# Nanobody designs against a MaoC-like domain-containing protein

The target, a MaoC-like domain-containing protein: MTSYQPRGLHYEDFEIGYSMKTIGRTITETDIVNFAGLSGDFNRIHTDAVYAAKDSFGQRVAHGMLVQSIATGLAVQSGIMEGTVLAFRELTCKFSLPIFIGDTVHVELEVIDKKLFRRLGGGNIVIKYAVMNQDEKAVQRGEWVMLIKSRE

The starting nanobody (both chains numbered sequentially): EVQLLESGGGEVQPGGSLRLSCAASGFTIGRYQSSWYRQAPGKQREWVSVIFDDGWTLWAESVKGRFTISRDNAKNTLYLQMSSLRAEDTAVYYCTSVVFLGPKLGDYRMYWGQGTLVTVKP

Here is the predicted structure of the unmutated complex.
């Protein structure tokens, strides 16, 4: 068998207009509980079913940052960044719809800009992304700026 | 009252083109994400394309490069320009929007039109 060959795209491979769609992932109660424990964010809208039932959403809602974390994980799992990410430089996010326990998300993304920084051994890839739910509605949208390794 | 009304469906030859329209009333279409779906007889409803409030668009792979979603905010109307039509594009086409109904968080609703039939002749 060959030696390890990471799947990641290099700076040169990310042409403007490149796009892809990740596999889906269902958000579970366990994800929310674990993220609350990890982050310290025990806000009652995420962790108290009785309180959340009386709140505007009517049930517990996933942390916006949990969903964002899962979204980046889905992009990584696709392999496009395996072994080639030098740094996650910038993140913007517009939160537009809630995610509840049992909802399934996937990510659709498109490269909209790039700039090489030879001294850093790579370049910035600007990625416009949408986190889509099971009904193909965006729940989060924004941009990721990833410093991606150059072949040069 | 929030309403979405599709029009522009009809019969077309393979390789032909059609432009579907979706007139919105009761809300401003450019403020929300809006989509086209389609449903062929005996099949599950399939997402076609979405346009976001900032104008960014996404497509199902099956229609990429052939269909263009757009909107005219002055006319409060969503469009689907279809080209290079194939027999498998035969379906009822629905427009839909996620609409903010009030000041509370979570006051969003998804509205659907009644659909317009597109038939691509064999």
């Amino acid at each position: 068998m060959t030696s390890y060959q990471p799947r990641g795209l290099h700076y040169e491979d990310f042409e403007i207009g490149y796009s892809m769609k990740t596999i889906g992932r269902t958000i579970t109660e366990t994800d929310i509980v674990n993220f609350a424990g990890l982050s310290g964010d025990f806000n009652r809208i995420h962790t108290d079913a009785v309180y959340a039932a009386k709140d505007s959403f009517g049930q517990r809602v996933a942390h916006g940052m949990l969903v964002q974390s899962i979204a980046t994980g889905l992009a990584v799992q696709s392999g496009i960044m395996e072994g080639t990410v030098l740094a996650f430089r910038e993140l913007t996010c517009k939160f537009s719809l809630p995610i509840f326990i049992g909802d399934t998300v996937h990510v659709e993304l498109e490269v909209i800009d790039k700039k090489l920084f030879r001294r850093l051994g790579g370049g910035n890839i600007v990625i416009k992304y949408a986190v889509m739910n099971q009904d193909e509605k965006a729940v989060q949208r924004g941009e990721w700026v990833m410093l991606i390794k150059s072949r040069e | 009252e929030v309403q979405l009304l599709e029009s522009g469906g009809g019969e077309v030859q393979p390789g032909g083109s059609l432009r579907l329209s979706c007139a919105a009333s009761g809300f401003t279409i450019g403020r929300y994400q809006s989509s086209w779906y389609r449903q062929a007889p005996g099949k599950q409803r399939e997402w076609v394309s979405v346009i976001f409030d900032d104008g960014w668009t996404l497509w199902a792979e099956s229609v990429k490069g052939r269909f263009t979603i757009s909107r005219d905010n002055a006319k409060n109307t969503l469009y689907l320009q279809m080209s290079s039509l194939r027999a498998e594009d035969t379906a009822v086409y629905y427009c839909t929007s996620v609409v903010f109904l009030g000041p509370k968080l979570g006051d969003y609703r998804m509205y659907w039109g009644q659909g317009t039939l597109v038939t691509v002749k064999p």

All structures and binding outcomes here were predicted by computer, not measured.

## 1. Positions 56 and 98

The first design combined W to F at position 56 with V to I at position 98. In CDR2, W56 hydrogen-bonded to target E110 and lay against K128, Y129 and A130, while V98 in CDR3 touched target L97 and K137. Predicted affinity decreased sharply, and no reliable binding mode emerged. Losing the indole's hydrogen bond was a plausible cause, although this design did not separate the replacements.

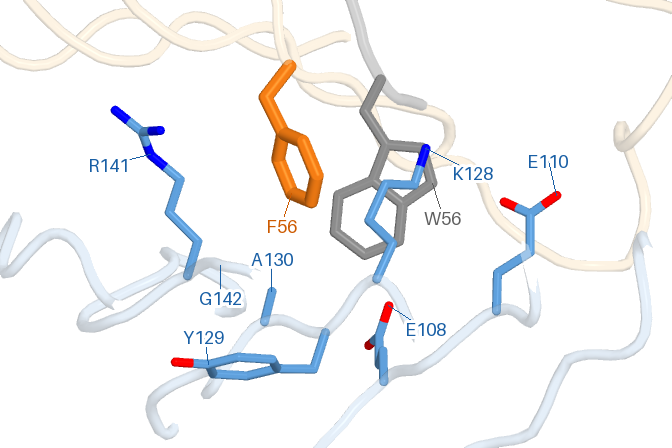
W to F at position 56 near target E110, K128, Y129 and A130, with the old side chain gray, the new one orange and target residues blue. The close-ups each come from a single predicted structure, whose polar contacts are dashed; some don't hold up in repeat predictions, and the text doesn't count them.

## 2. Position 56

W to D at position 56 exchanged the ring lying along target K128, Y129 and A130 for a small acid. This was predicted to be very harmful, and the nanobody could not be placed with confidence. Aspartate probably covered too little surface and, like phenylalanine, could not donate a hydrogen bond to target E110.

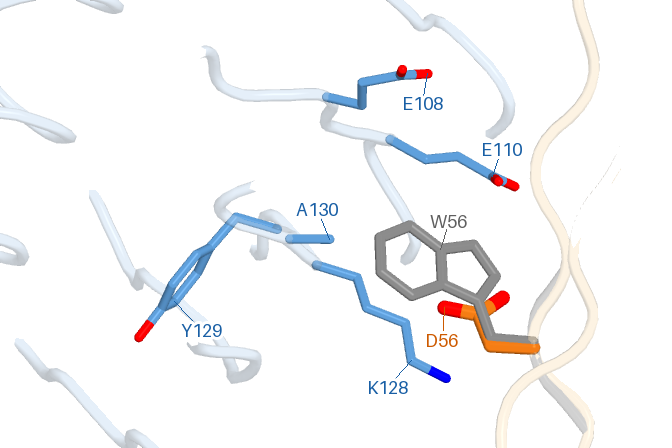
W to D at position 56, overlaid on the parent's pose beside target E110, K128, Y129 and A130.

## 3. Position 110

In CDR3, M to Q at position 110 altered a side chain resting against target K137. Predicted affinity was essentially unchanged, and the parent sequence stayed. Glutamine still touched K137, while binder V98 lost contact with target L97. One neutral side chain apparently served about as well as another beside this lysine.

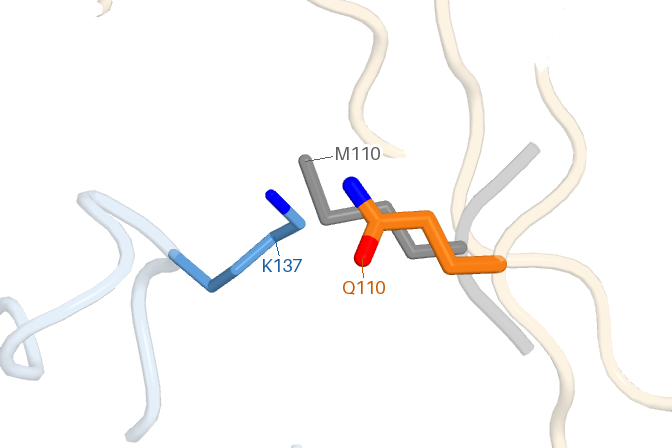
M to Q at position 110, next to target K137.

## 4. Position 105

L to V at position 105 shortened a CDR3 residue that leaned on target F57. The replacement was predicted to be harmless but was not kept. Valine also reached F57, suggesting that a smaller hydrophobic group sufficed for that contact.

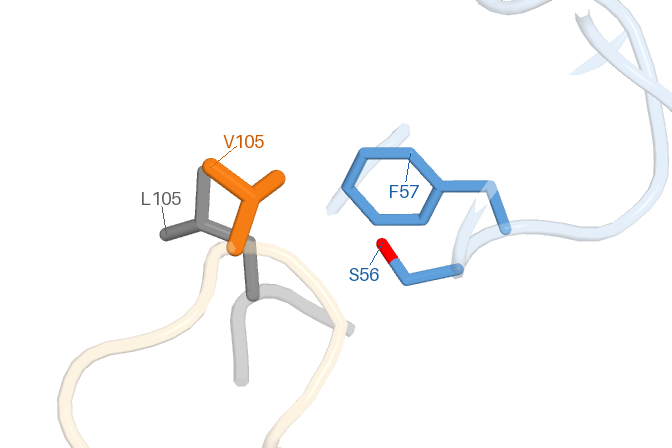
L to V at position 105, with target S56 and F57.

## 5. Position 54

The CDR2 aspartate bridging target K128 and R141 was changed by D to S at position 54. Predicted affinity was far lower, with no dependable model of the complex. A neutral hydroxyl cannot form salt bridges, so the loss likely reflected missing charge against these basic residues.

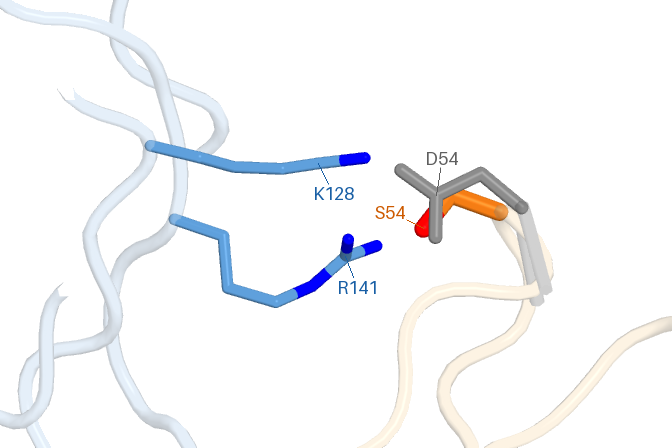
D to S at position 54, overlaid on the parent's pose near target K128 and R141.

## 6. Position 104

K to S at position 104 changed a CDR3 residue with no consistent target partner. Predicted affinity increased, and this design became the parent sequence. Serine hydrogen-bonded to target S56, and neighbouring binder L105 gained contact with target F95. The short polar side chain may have let the loop settle closer.

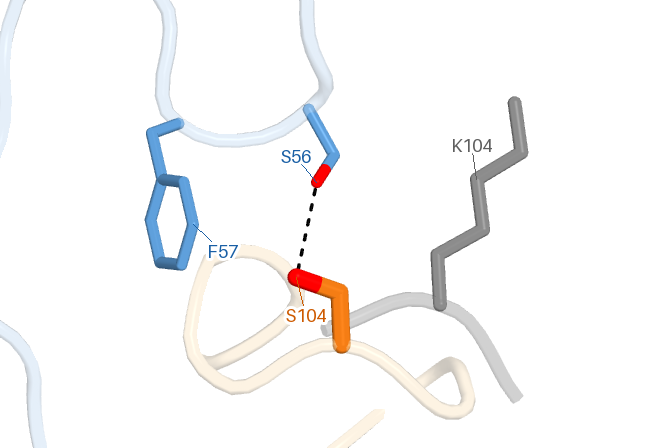
K to S at position 104, beside target S56 and F57.

## 7. Position 59

W to A at position 59 removed a CDR2 ring from a residue that only grazed target K21. The replacement was predicted to be harmful. Alanine made no lasting contact, and binder L105 came away from target F95 and S96. Tryptophan may have supported the nanobody's shape or orientation, since its own contacts hardly explained the result.

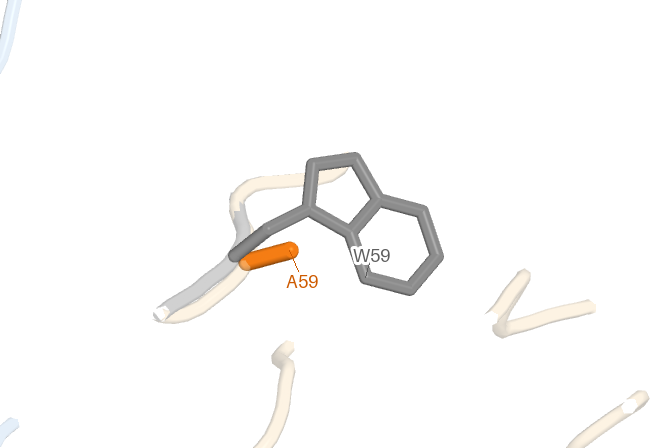
W to A at position 59, with no target residue near enough to show.

## 8. Position 108

In CDR3, Y to V at position 108 replaced a ring lying on target L97 and P98. Predicted affinity held about level, and tyrosine stayed. Valine touched only L97; binder F100 gained contact with target S96, while binder Q33 lost contact with target K137. Reaching P98 seemed dispensable here.

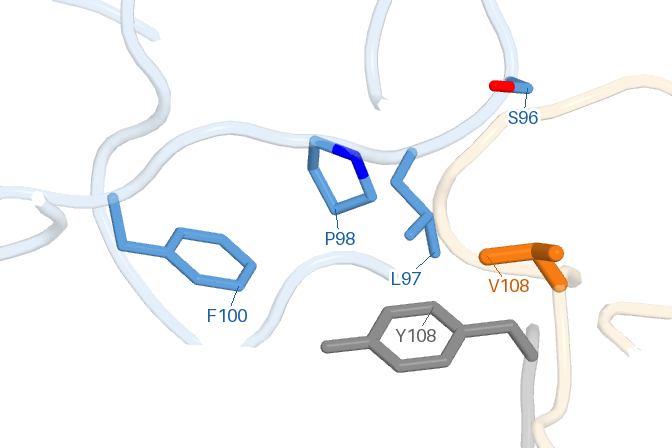
Y to V at position 108, near target S96, L97 and P98.

## 9. Position 52

F to W at position 52 enlarged a CDR2 ring seated against target A130, A138 and R141. Predicted affinity decreased steeply, and the binding mode became uncertain. The site probably fitted a phenyl ring closely and had little room for an indole.

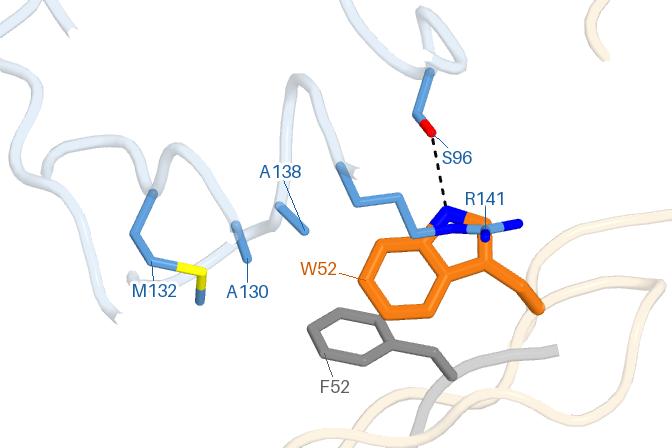
F to W at position 52, among target A130, M132, A138 and R141.

## 10. Position 53

D to E at position 53 lengthened the CDR2 acid paired with target K94 and R141. This was predicted to be harmless, though it was not carried forward. Both salt bridges survived, and binder F52 picked up target M132. Charge appeared to matter more than exact reach.

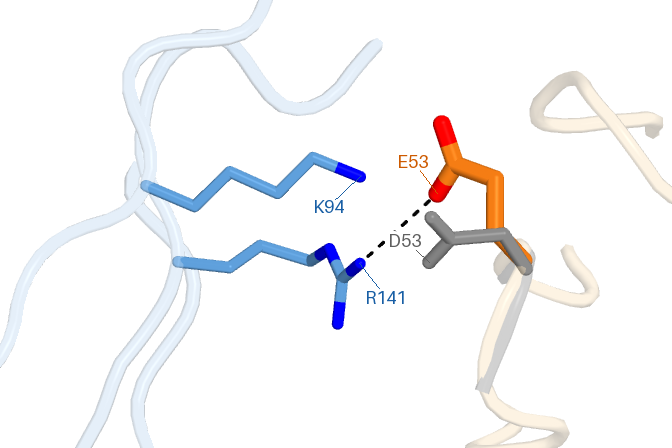
D to E at position 53, with target K94 and R141.

## 11. Positions 98 and 110

This design paired V to I at position 98 with M to D at position 110. Both old residues touched target K137, and valine also met L97. Predicted affinity was much higher, and both replacements entered the parent sequence.

Isoleucine kept valine's contacts, while D110 formed a salt bridge with target K137; binder Q33 no longer touched that lysine. The charge pair was the likeliest reason, given that neutral glutamine had changed little, but neither replacement was tested alone. Isoleucine's presence here also pointed to position 56 as the problem in design 1.

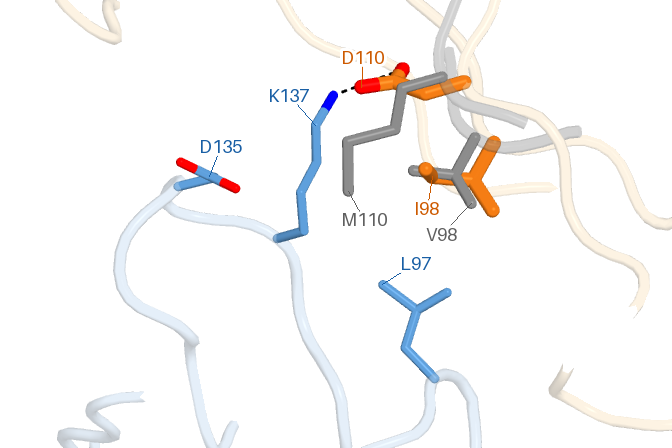
V to I at position 98 and M to D at position 110, near target L97, D135 and K137.

## 12. Position 108

Y to F at position 108 took the hydroxyl off the ring covering target L97 and P98. Predicted affinity barely moved, leaving the parent sequence in place. Phenylalanine kept both contacts, and binder Q33 regained target K137. The hydroxyl seemed to contribute little.

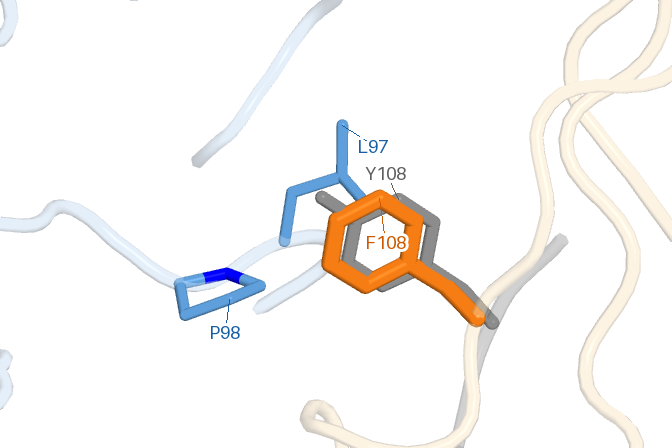
Y to F at position 108, against target L97 and P98.

## 13. Position 100

F to H at position 100 altered a CDR3 ring that only brushed target S96 and L97. The replacement was predicted to be helpful and joined the parent sequence. Histidine rested on S96 and hydrogen-bonded to its backbone. A ring with polar nitrogens probably suited this target loop better than a hydrocarbon one.

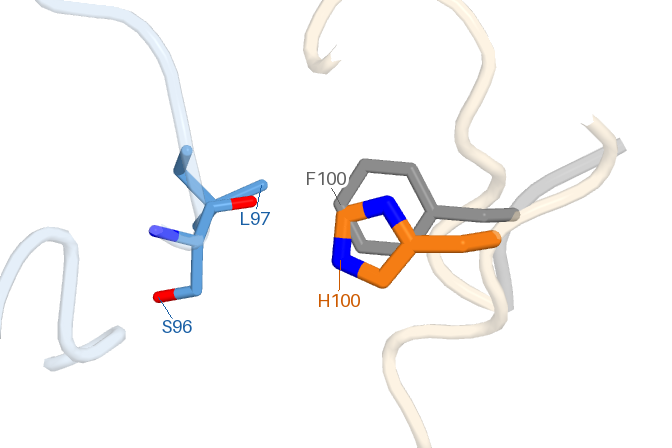
F to H at position 100, beside target S96 and L97.

## 14. Positions 35 and 52

S to R at position 35, in CDR1, came with F to S at position 52. S35 had scarcely reached target K137, whereas F52 sat on target A138 and R141. Together they were predicted to be very harmful, and no convincing complex formed. Removing the ring may have left a gap, or arginine may have crowded and repelled K137; the effects could not be separated.

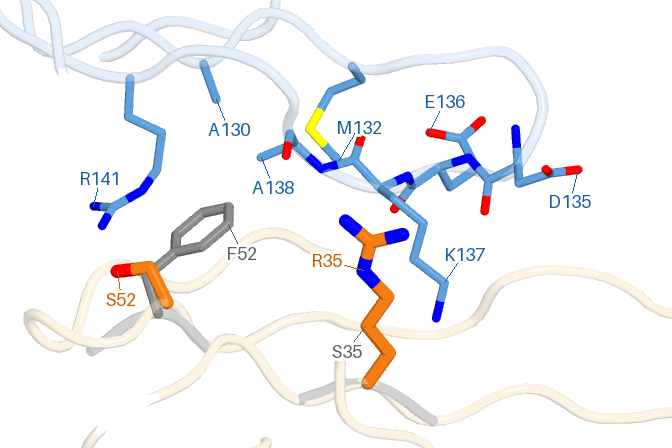
S to R at position 35 and F to S at position 52, overlaid on the parent's pose near target K137, A138 and R141.

## 15. Positions 106 and 108

Within CDR3, G to F at position 106 accompanied Y to M at position 108. Glycine had skimmed target S56 and F57, and tyrosine had covered target L97 and P98. Predicted affinity was lower.

F106 met target F57, and M108 shifted to target S96. Binder D54 lost its salt bridge to target K128, and the hydrogen bonds from binder W59 to target K21 and binder H100 to target S96 disappeared. Either replacement could have nudged the nanobody out of alignment.

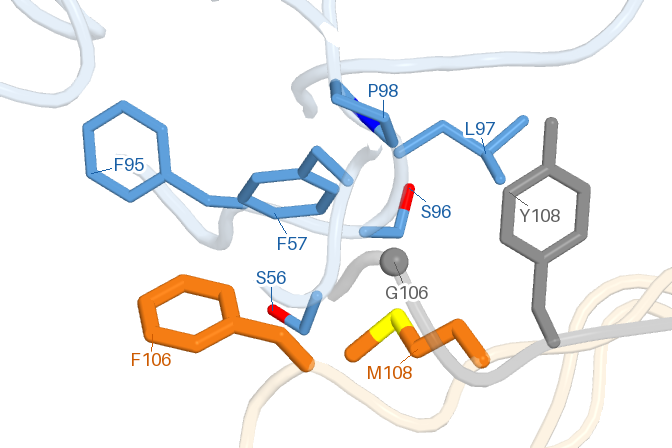
G to F at position 106 and Y to M at position 108, with target F57, S96, L97 and P98.

## 16. Positions 105 and 106

L to M at position 105 was combined with G to S at position 106. Leucine had contacted target F57, F95 and S96, with glycine at the edge of S56 and F57. The pair was predicted to be harmless but was not adopted.

Methionine added target L97, and serine lay against target S56 and F57, hydrogen-bonding to S56. However, binder S104 lost its own bond to S56, and binder W59 its backbone bond to target K21, so gains and losses may have cancelled.

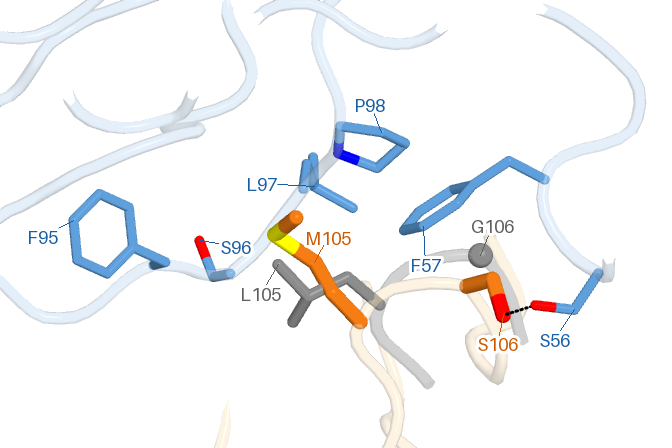
L to M at position 105 and G to S at position 106, near target S56, F57, F95 and L97.

## 17. Position 53

D to L at position 53 put a hydrophobic side chain in place of the acid bridging target K94 and R141. Predicted affinity decreased greatly. Leucine made only glancing contact with R141, and the backbone bond from binder W59 to target K21 was lost. Since glutamate had been tolerated, the missing negative charge was the probable cause.

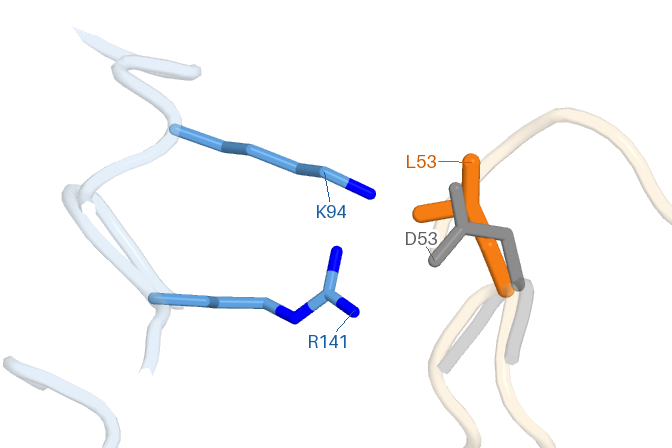
D to L at position 53, beside target K94 and R141.

## The best design and what the predictions favored

Design 13 was best overall, with far higher predicted affinity than the start. It carried V to I at position 98, F to H at position 100, K to S at position 104 and M to D at position 110.

Its sequence: EVQLLESGGGEVQPGGSLRLSCAASGFTIGRYQSSWYRQAPGKQREWVSVIFDDGWTLWAESVKGRFTISRDNAKNTLYLQMSSLRAEDTAVYYCTSIVHLGPSLGDYRDYWGQGTLVTVKP

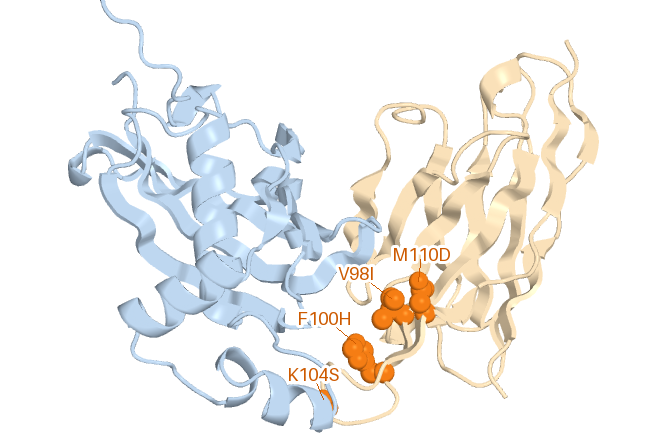
The whole final complex, with the target pale blue, the nanobody pale orange and side chains that differ from the start as orange spheres.

The predictions favored acids facing the target's basic residues: binder D53 or E53 against K94 and R141, D54 against K128 and R141, and D110, introduced alongside I98, against K137. In CDR2, they favored F52 on target A138 and R141, W56 along the target strand from K128 to A130, and retention of W59.

Toward the target's loops, they favored hydrogen-bonding side chains, with binder H100 at target S96 and binder S104 at target S56. Binder positions 105 and 108 accepted several hydrophobic residues. The changes to avoid were removing the charge at 53 or 54, enlarging the ring at 52 and giving up tryptophan at 56 or 59, along with the combinations of R35 with S52 and F106 with M108.